# Minibinder mutations against an actinomycete glycerophosphodiester phosphodiesterase

A helix-borne tryptophan, cradled by two binder helices, marks the binding site on this glycerophosphodiester phosphodiesterase family protein from Actinomycetes. All structures and binding changes were computed, and none was measured experimentally.

Target: MTHPFLDGPWPRAFAHRGWHLGDLAEVENSLSAFRAAAAEGYRYVETDVHASSDGVAVVHHDATLQRTTDRAGEIASMPFAEVSRARIGGREPVASLDAALEEFPDLLFNIDVKADTAAGPVLRTLRRHNAWDRVCLASFDDRRLDLLRKVGGPGLLTSTGQRGVAALWAWSRLPFTPPRPLVSFLAAFQRASTRGRARG

Starting 83-residue minibinder: DDLDELEEDLRIPGFDPDDLLEGLINYSYEFDLDDPDDWKRLKAYIQYYTRAIKKELEEEGDDSEEKILETFSERFQIVFVDN

Modelled complex:
Amino acid sequence: MTHPFLDGPWPRAFAHRGWHLGDLAEVENSLSAFRAAAAEGYRYVETDVHASSDGVAVVHHDATLQRTTDRAGEIASMPFAEVSRARIGGREPVASLDAALEEFPDLLFNIDVKADTAAGPVLRTLRRHNAWDRVCLASFDDRRLDLLRKVGGPGLLTSTGQRGVAALWAWSRLPFTPPRPLVSFLAAFQRASTRGRARG
Amino acid sequence: DDLDELEEDLRIPGFDPDDLLEGLINYSYEFDLDDPDDWKRLKAYIQYYTRAIKKELEEEGDDSEEKILETFSERFQIVFVDN
Repeated sequence: MTHPFLDGPWPRAFAHRGWHLGDLAEVENSLSAFRAAAAEGYRYVETDVHASSDGVAVVHHDATLQRTTDRAGEIASMPFAEVSRARIGGREPVASLDAALEEFPDLLFNIDVKADTAAGPVLRTLRRHNAWDRVCLASFDDRRLDLLRKVGGPGLLTSTGQRGVAALWAWSRLPFTPPRPLVSFLAAFQRASTRGRARG
Repeated sequence: DDLDELEEDLRIPGFDPDDLLEGLINYSYEFDLDDPDDWKRLKAYIQYYTRAIKKELEEEGDDSEEKILETFSERFQIVFVDN
């Protein structure tokens, strides 16, 4: 049974941190960049999350604010009320994941969980919006992925982490198809079971 | 079997492979455990993009296997599915 996130258009190319080219070059991971991705015809966007000190999932790539915004500081040390005063490219507010999921119910999000402290906040946000069907969580860190899968449960879709990628790369250099037991083993740690949903 | 031929077989309408290599677009591949033709396609993607990434990283001075895998994973995600 296919997870509804995977029922979207093929090929599955993601606008990385939204569409931030041209006039939007300075505003990665903003709601305007996500809106532009939709306008360019993307159904899928990639984004990144951290957590504020008060447990809000924050849409932002770096642990700190100063590379892309008009403010400095570590997101994990600031309440969201303070984080949300920062302006990406001097103009776009730093958004919560709540705001992104609310504004873009028709976008499918691949969400890179950038810190262990964001794992709980992300999962609570997905639960709040019942967004399981339109999200895939990602991380290269296998331990973080294991935690996300354990707490998020069978309805959570994740991508493969470091161990799975290394195994598939090793097998790609051989003239053999990976044995089914190996592939099933790798899949057991990331696959989500779904019930049929009318999504499109 | 050279990179040019593999690149043409991997071409996705409206998608420039250079955008993936430059980090503008991420790609998510769903791997169907029960379709033997799917491994052939996934293998070709893995071989093509890891070779291209290795060449890029050689120019930067760090083409270790760990760096190649990390870079590939950031740009090309794999999701397992069953039927």

Each round mutated the current lead, initially the starting binder, and was compared with it.

## Round 1

Ile12Met, Lys43Leu and Gln77Tyr replaced binder residues that touched target Pro11, hydrogen-bonded to the target Leu174 backbone and hydrogen-bonded to target Asn110, respectively. The variant underperformed in silico and was dropped. Tyr77 bonded to target Glu46 and Met12 reached target Trp10, but Leu43 could not supply lysine's hydrogen bond. Binder Trp39 also lost contact with target Trp171, and either loss may have mattered.

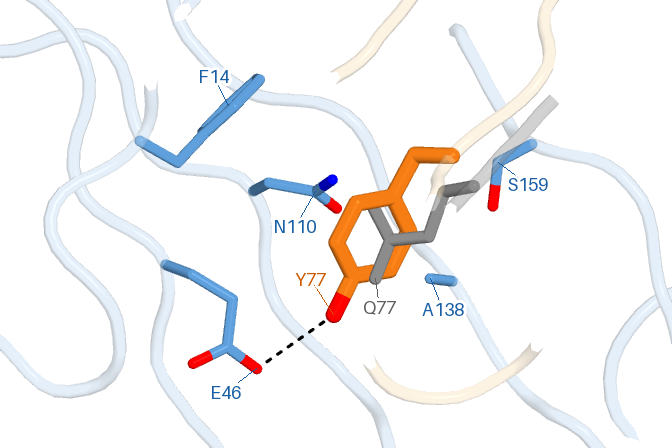
Gln77Tyr near target Glu46 and Asn110, with the old side chain gray, the new one orange and target residues blue. The close-ups each come from a single predicted structure, whose polar contacts are dashed; the text counts only contacts that most of the models share.

## Round 2

Lys43Ala and Ile46Arg altered the binder's second helix, where Ile46 rested on target Leu168 and Trp169, while Glu70Phe changed a contact with target Phe140. Computed binding fell sharply, and the mutations were discarded. No reliable pose emerged, but placing a charge against hydrophobic side chains was plausibly costly.

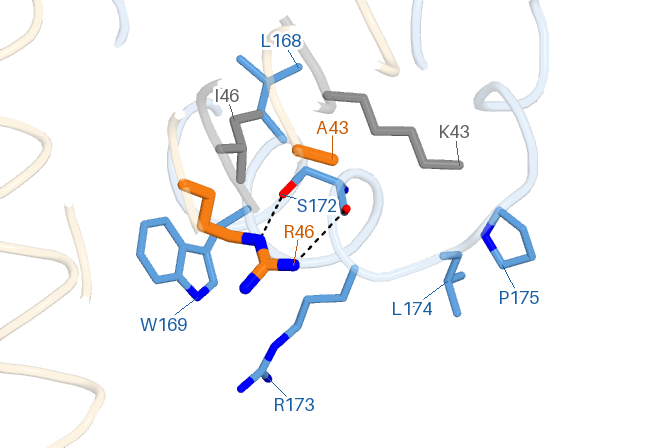
Ile46Arg and Lys43Ala near target Leu168, Trp169 and Ser172.

## Round 3

Phe15Met, Gly23Ala and Ile78Arg changed contacts with target Ala13, the target's His16, and target Thr160 and Leu168, respectively. The set was predicted to impair binding and was rejected. The pose was uncertain, though arginine may have suited the nonpolar contact at binder position 78 poorly.

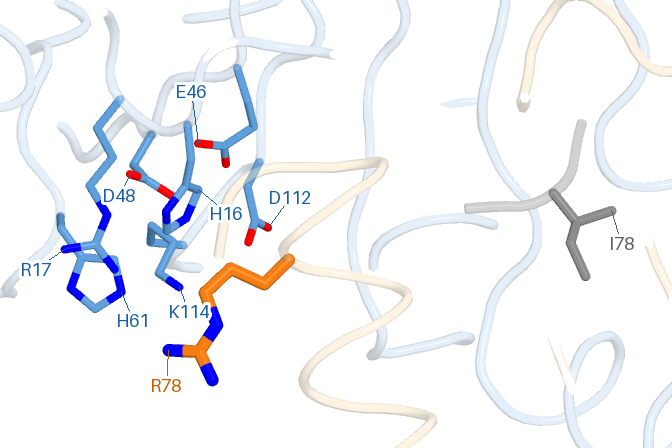
Ile78Arg overlaid on the earlier pose, with target His16, Glu46 and Asp112.

## Round 4

Ile46Leu, Glu65Tyr and Ile68Phe all replaced neighbors of target Trp169, with Glu65 also forming a salt bridge to target Arg173. The variant underperformed in silico and was set aside. Its placement was unresolved; the added aromatic rings might have crowded the tryptophan.

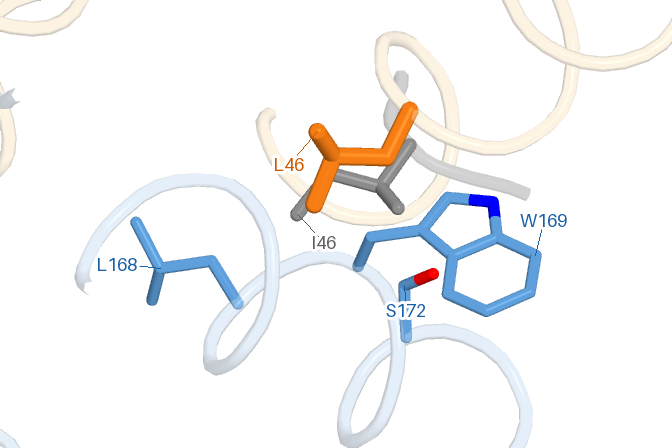
Ile46Leu beside target Leu168, Trp169 and Ser172.

## Round 5

Phe31Lys replaced a ring lying on target Val183, Glu65Asp shortened the partner of target Arg173, and Val81Ile enlarged a residue grazing target Leu6. Computed binding went down, leaving the current lead unchanged. No dependable pose was available, but exchanging a hydrophobic contact for lysine was one possible cause.

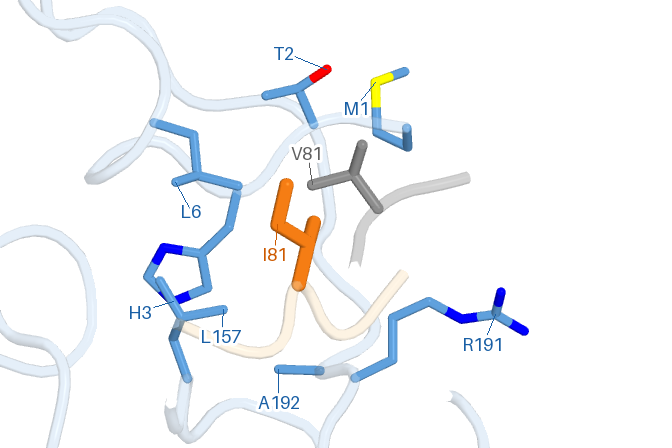
Val81Ile overlaid on the earlier pose, near target Leu6 and Leu157.

## Round 6

Trp39Tyr shrank a ring spanning target Trp171 to Pro178, and Ser73Val altered a contact with target Phe140. The pair was predicted to impair binding and was not kept. The model could not place the binder confidently, although tyrosine probably covered less surface than tryptophan.

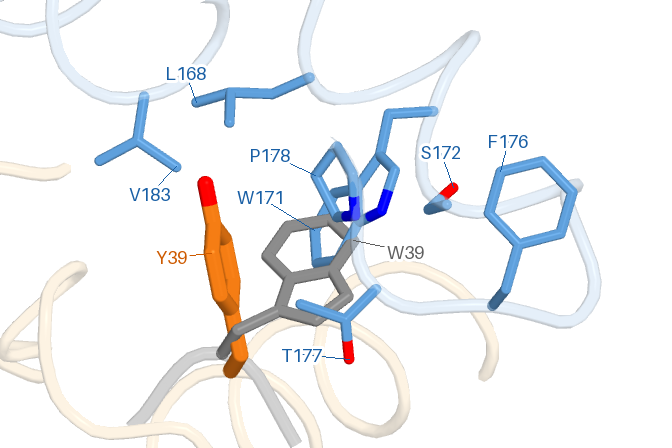
Trp39Tyr near target Trp171 and Pro178.

## Round 7

Ile25Met changed a contact with target Ala13 and Tyr42, Tyr27Glu replaced a ring brushing target Trp10 through Ala13, and Trp39Phe revisited the Trp171 patch. This variant underperformed in silico and was dropped. The binder shifted, Met25 had no stable target contact, and Phe39 retained only target Trp171 and Pro178. Thinner packing at both sites may have been responsible.

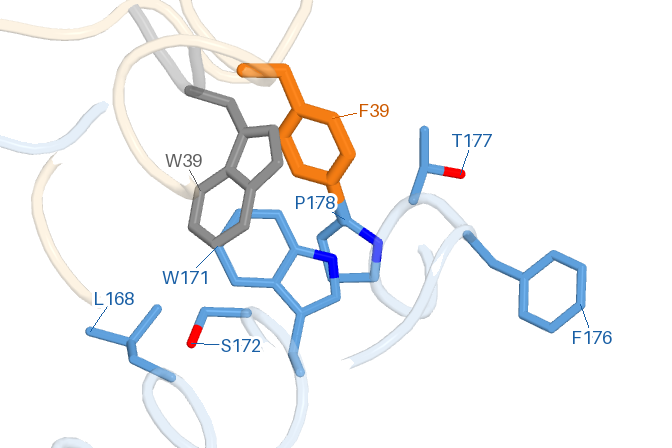
Trp39Phe near target Trp171, Thr177 and Pro178.

## Round 8

Ile46Val trimmed a neighbor of target Trp169, Glu70Ala shortened one of target Phe140, and Ile78Met changed a strand residue backbone-bonded to target Thr160. Computed binding declined, and the current lead stayed. In a shifted pose, Val46 kept its partners, Ala70 had none, and Met78 moved to target Phe14 and Asn110. This suggested that the strand had been displaced from a favorable position.

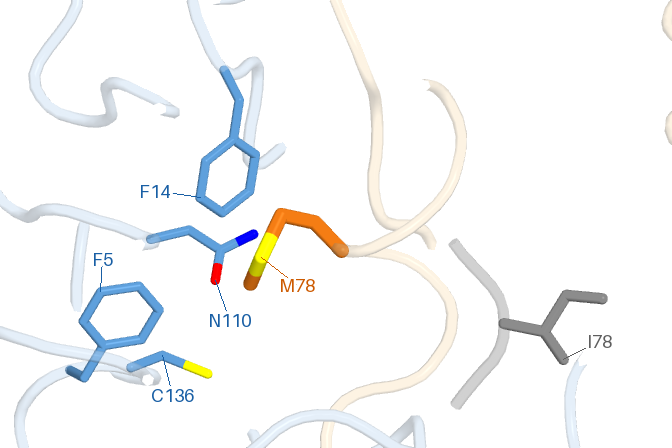
Ile78Met near target Phe14 and Asn110, with the old binder overlaid on the new pose.

## Round 9

Leu24Glu changed a contact with target Leu21, Lys43Arg replaced the donor to the target Leu174 backbone, and Asp82Val removed the acid paired with target Arg191. Computed binding was essentially unchanged, and the set was not adopted. Glu24 bonded to target His20, and Arg43 to the backbone of target Ser172 and Leu174, perhaps offsetting the lost salt bridge.

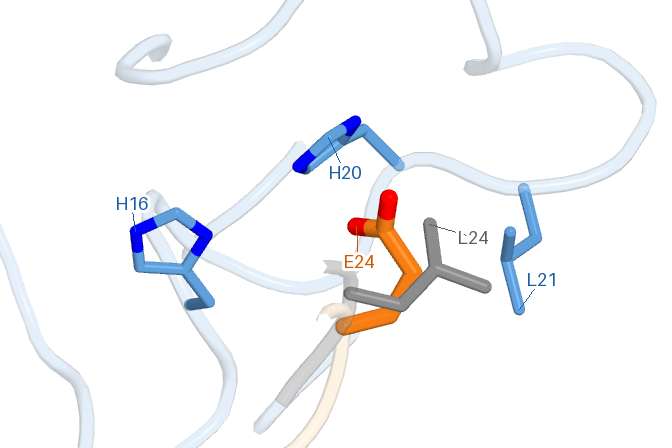
Leu24Glu beside target His16, His20 and Leu21.

## Round 10

Asn26Glu and Ser28Met altered the binder's first strand, at residues backbone-bonded to target Phe14 and Arg12, respectively. The pair was predicted to improve binding and became the current lead. Both backbone bonds survived, and Met28 reached target Phe5, Phe14 and Cys136. Filling this hydrophobic pocket was the likelier benefit, since Glu26 approached the like-charged target Glu46, but neither mutation was tested alone.

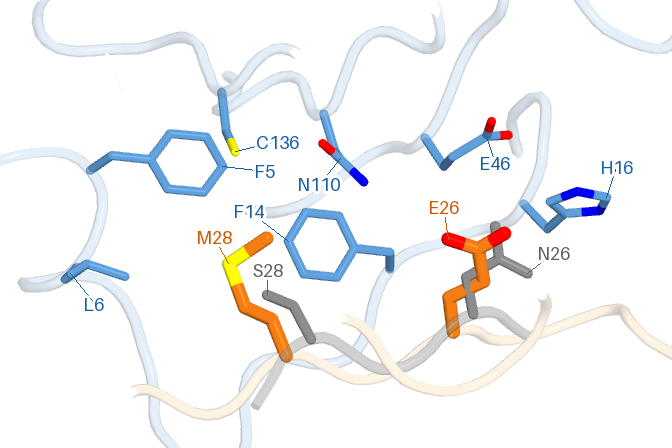
Asn26Glu and Ser28Met among target Phe5, Phe14, Glu46 and Cys136.

## Round 11

Gln47Arg changed a donor to the target Ser172 backbone, Glu65Asp again shortened the partner of target Arg173, and Gln77Ser shrank a residue bonded to target Ser159. The variant outperformed the current lead in silico, and all three were carried forward. Arg47 rested on target Ser172, Asp65 lacked the salt bridge in this model, and Ser77 made only glancing contact. These changes did not explain the gain, although binder Trp39 now reached target Val183 and Leu186.

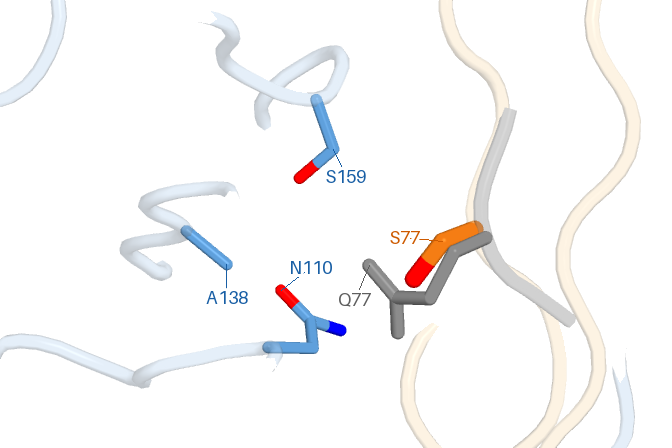
Gln77Ser near target Asn110 and Ser159.

## Round 12

Tyr29Phe and Lys54Glu changed residues without stable target contacts, while Glu30Asp shortened the acid paired with target Arg12. Computed binding went up, and this variant became the current lead. Phe29 met target Trp10, Asp30 kept the salt bridge, and Glu54 stayed clear of the target. The new aromatic contact may have helped, as may a hydrogen bond between binder Asp32 and target Gln190.

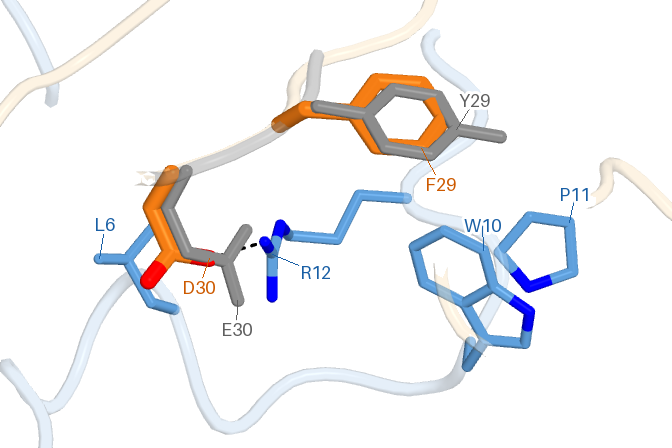
Glu30Asp and Tyr29Phe near target Leu6, Trp10 and Arg12.

## Round 13

Glu70Lys and Ser73Arg added positive charge at positions now making little or no target contact. Asp82Glu lengthened a residue backbone-bonded to target Arg191 and paired with target Arg197. The set was predicted to impair binding severely and was rejected. Arg73 touched target Gln162, Lys70 had no steady partner, and Glu82 lost both polar links. The added positive charge may also have been unfavorable against this arginine-rich target.

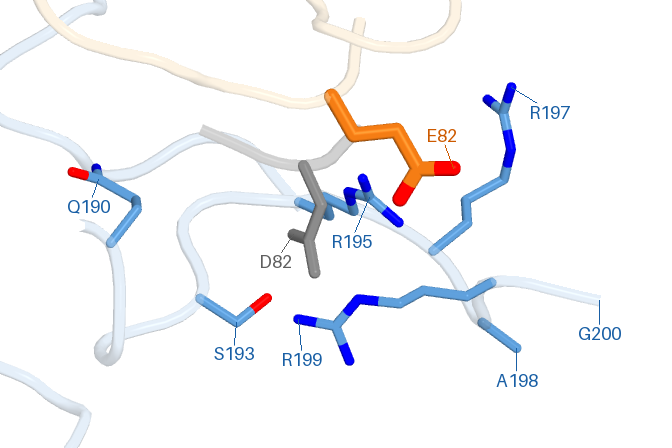
Asp82Glu near target Gln190, Arg195 and Arg197.

## Round 14

Glu56Ala and Asp63Ser removed acids with no lasting target contact, and Asp82Glu again changed the partner of target Arg197. The variant performed about equally in silico and was not retained. Glu82 formed a salt bridge with target Arg191, while Ala56 and Ser63 remained off the interface. Asp82Glu alone therefore seemed unlikely to explain the previous round's drop.

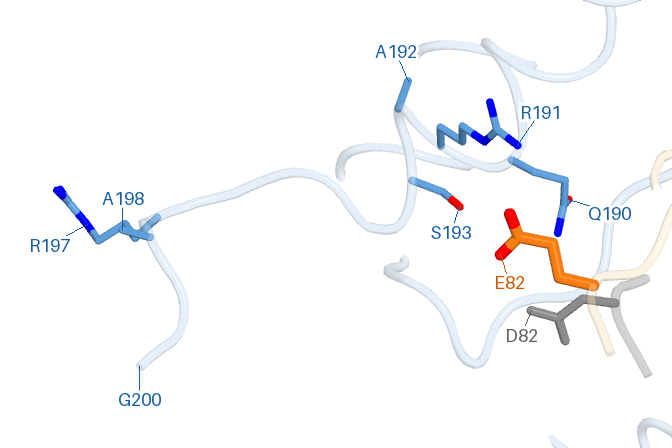
Asp82Glu near target Arg191 and Arg197.

## Round 15

Leu10Tyr and Pro13Leu changed loop residues brushing target Trp10 and lying on target Pro11, respectively. Trp39Met replaced the ring contacting target Trp171, Pro178, Val183 and Leu186. Computed binding dropped steeply, and the mutations were discarded. The binder shifted, Tyr10 lost contact, Leu13 gained target Trp10, and Met39 held only target Trp171. Losing the broad ring was a likely contributor.

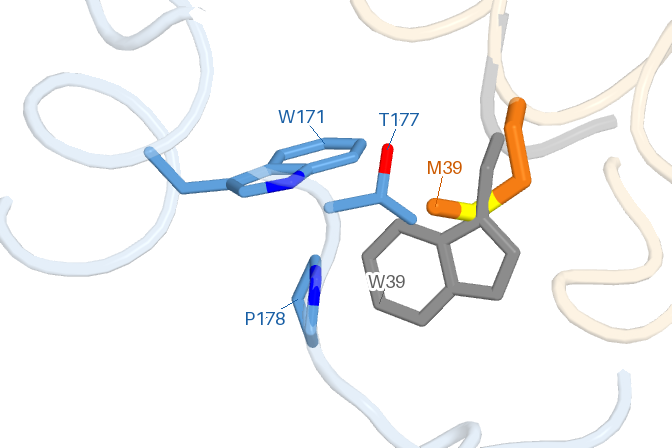
Trp39Met near target Trp171 and Pro178, with the old binder overlaid on the new pose.

## What the predictions favor

The best design came from round 12 and combined Asn26Glu, Ser28Met, Tyr29Phe, Glu30Asp, Gln47Arg, Lys54Glu, Glu65Asp and Gln77Ser. It far outperformed the starting binder in silico, with a confidently predicted interface.

Final binder: DDLDELEEDLRIPGFDPDDLLEGLIEYMFDFDLDDPDDWKRLKAYIRYYTRAIEKELEEEGDDSDEKILETFSERFSIVFVDN

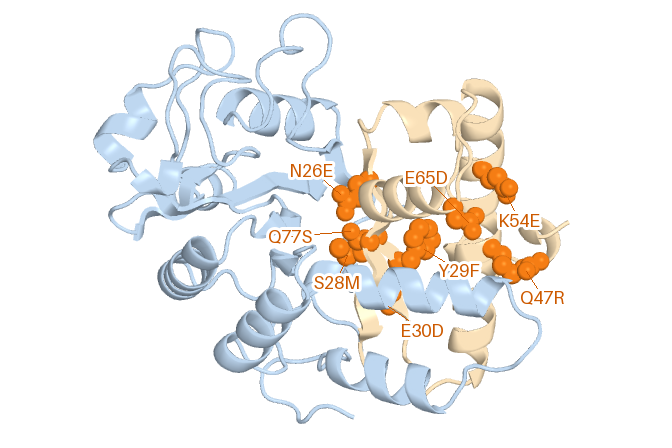
The final complex, with the target pale blue, the binder pale orange and mutated side chains as orange spheres.

The predictions favored two binder strands, one backbone-bonded to target Arg12 and Phe14, the other to target Thr160 and Arg191. On the first, they favored a long hydrophobic side chain at position 28 for the target's Phe5, Phe14 and Cys136 pocket, an aromatic at 29 for target Trp10, and an acid at 30 for target Arg12.

On the helical side, binder Ile46, Ile68 and Leu69 packed around target Trp169, and binder Trp39 covered the target's Trp171 patch. A hydrogen-bond donor at binder position 43 suited the target Leu174 backbone. Binder Asp65 and Asp82 paired with target Arg173 and Arg197 in the final model, although the latter acid appeared replaceable.

The predictions argued against shrinking binder Trp39, replacing Ile46 or Ile78, crowding target Trp169, and adding positive charge at binder positions 70 and 73. Because mutations always came in groups, each of these preferences remained an inference.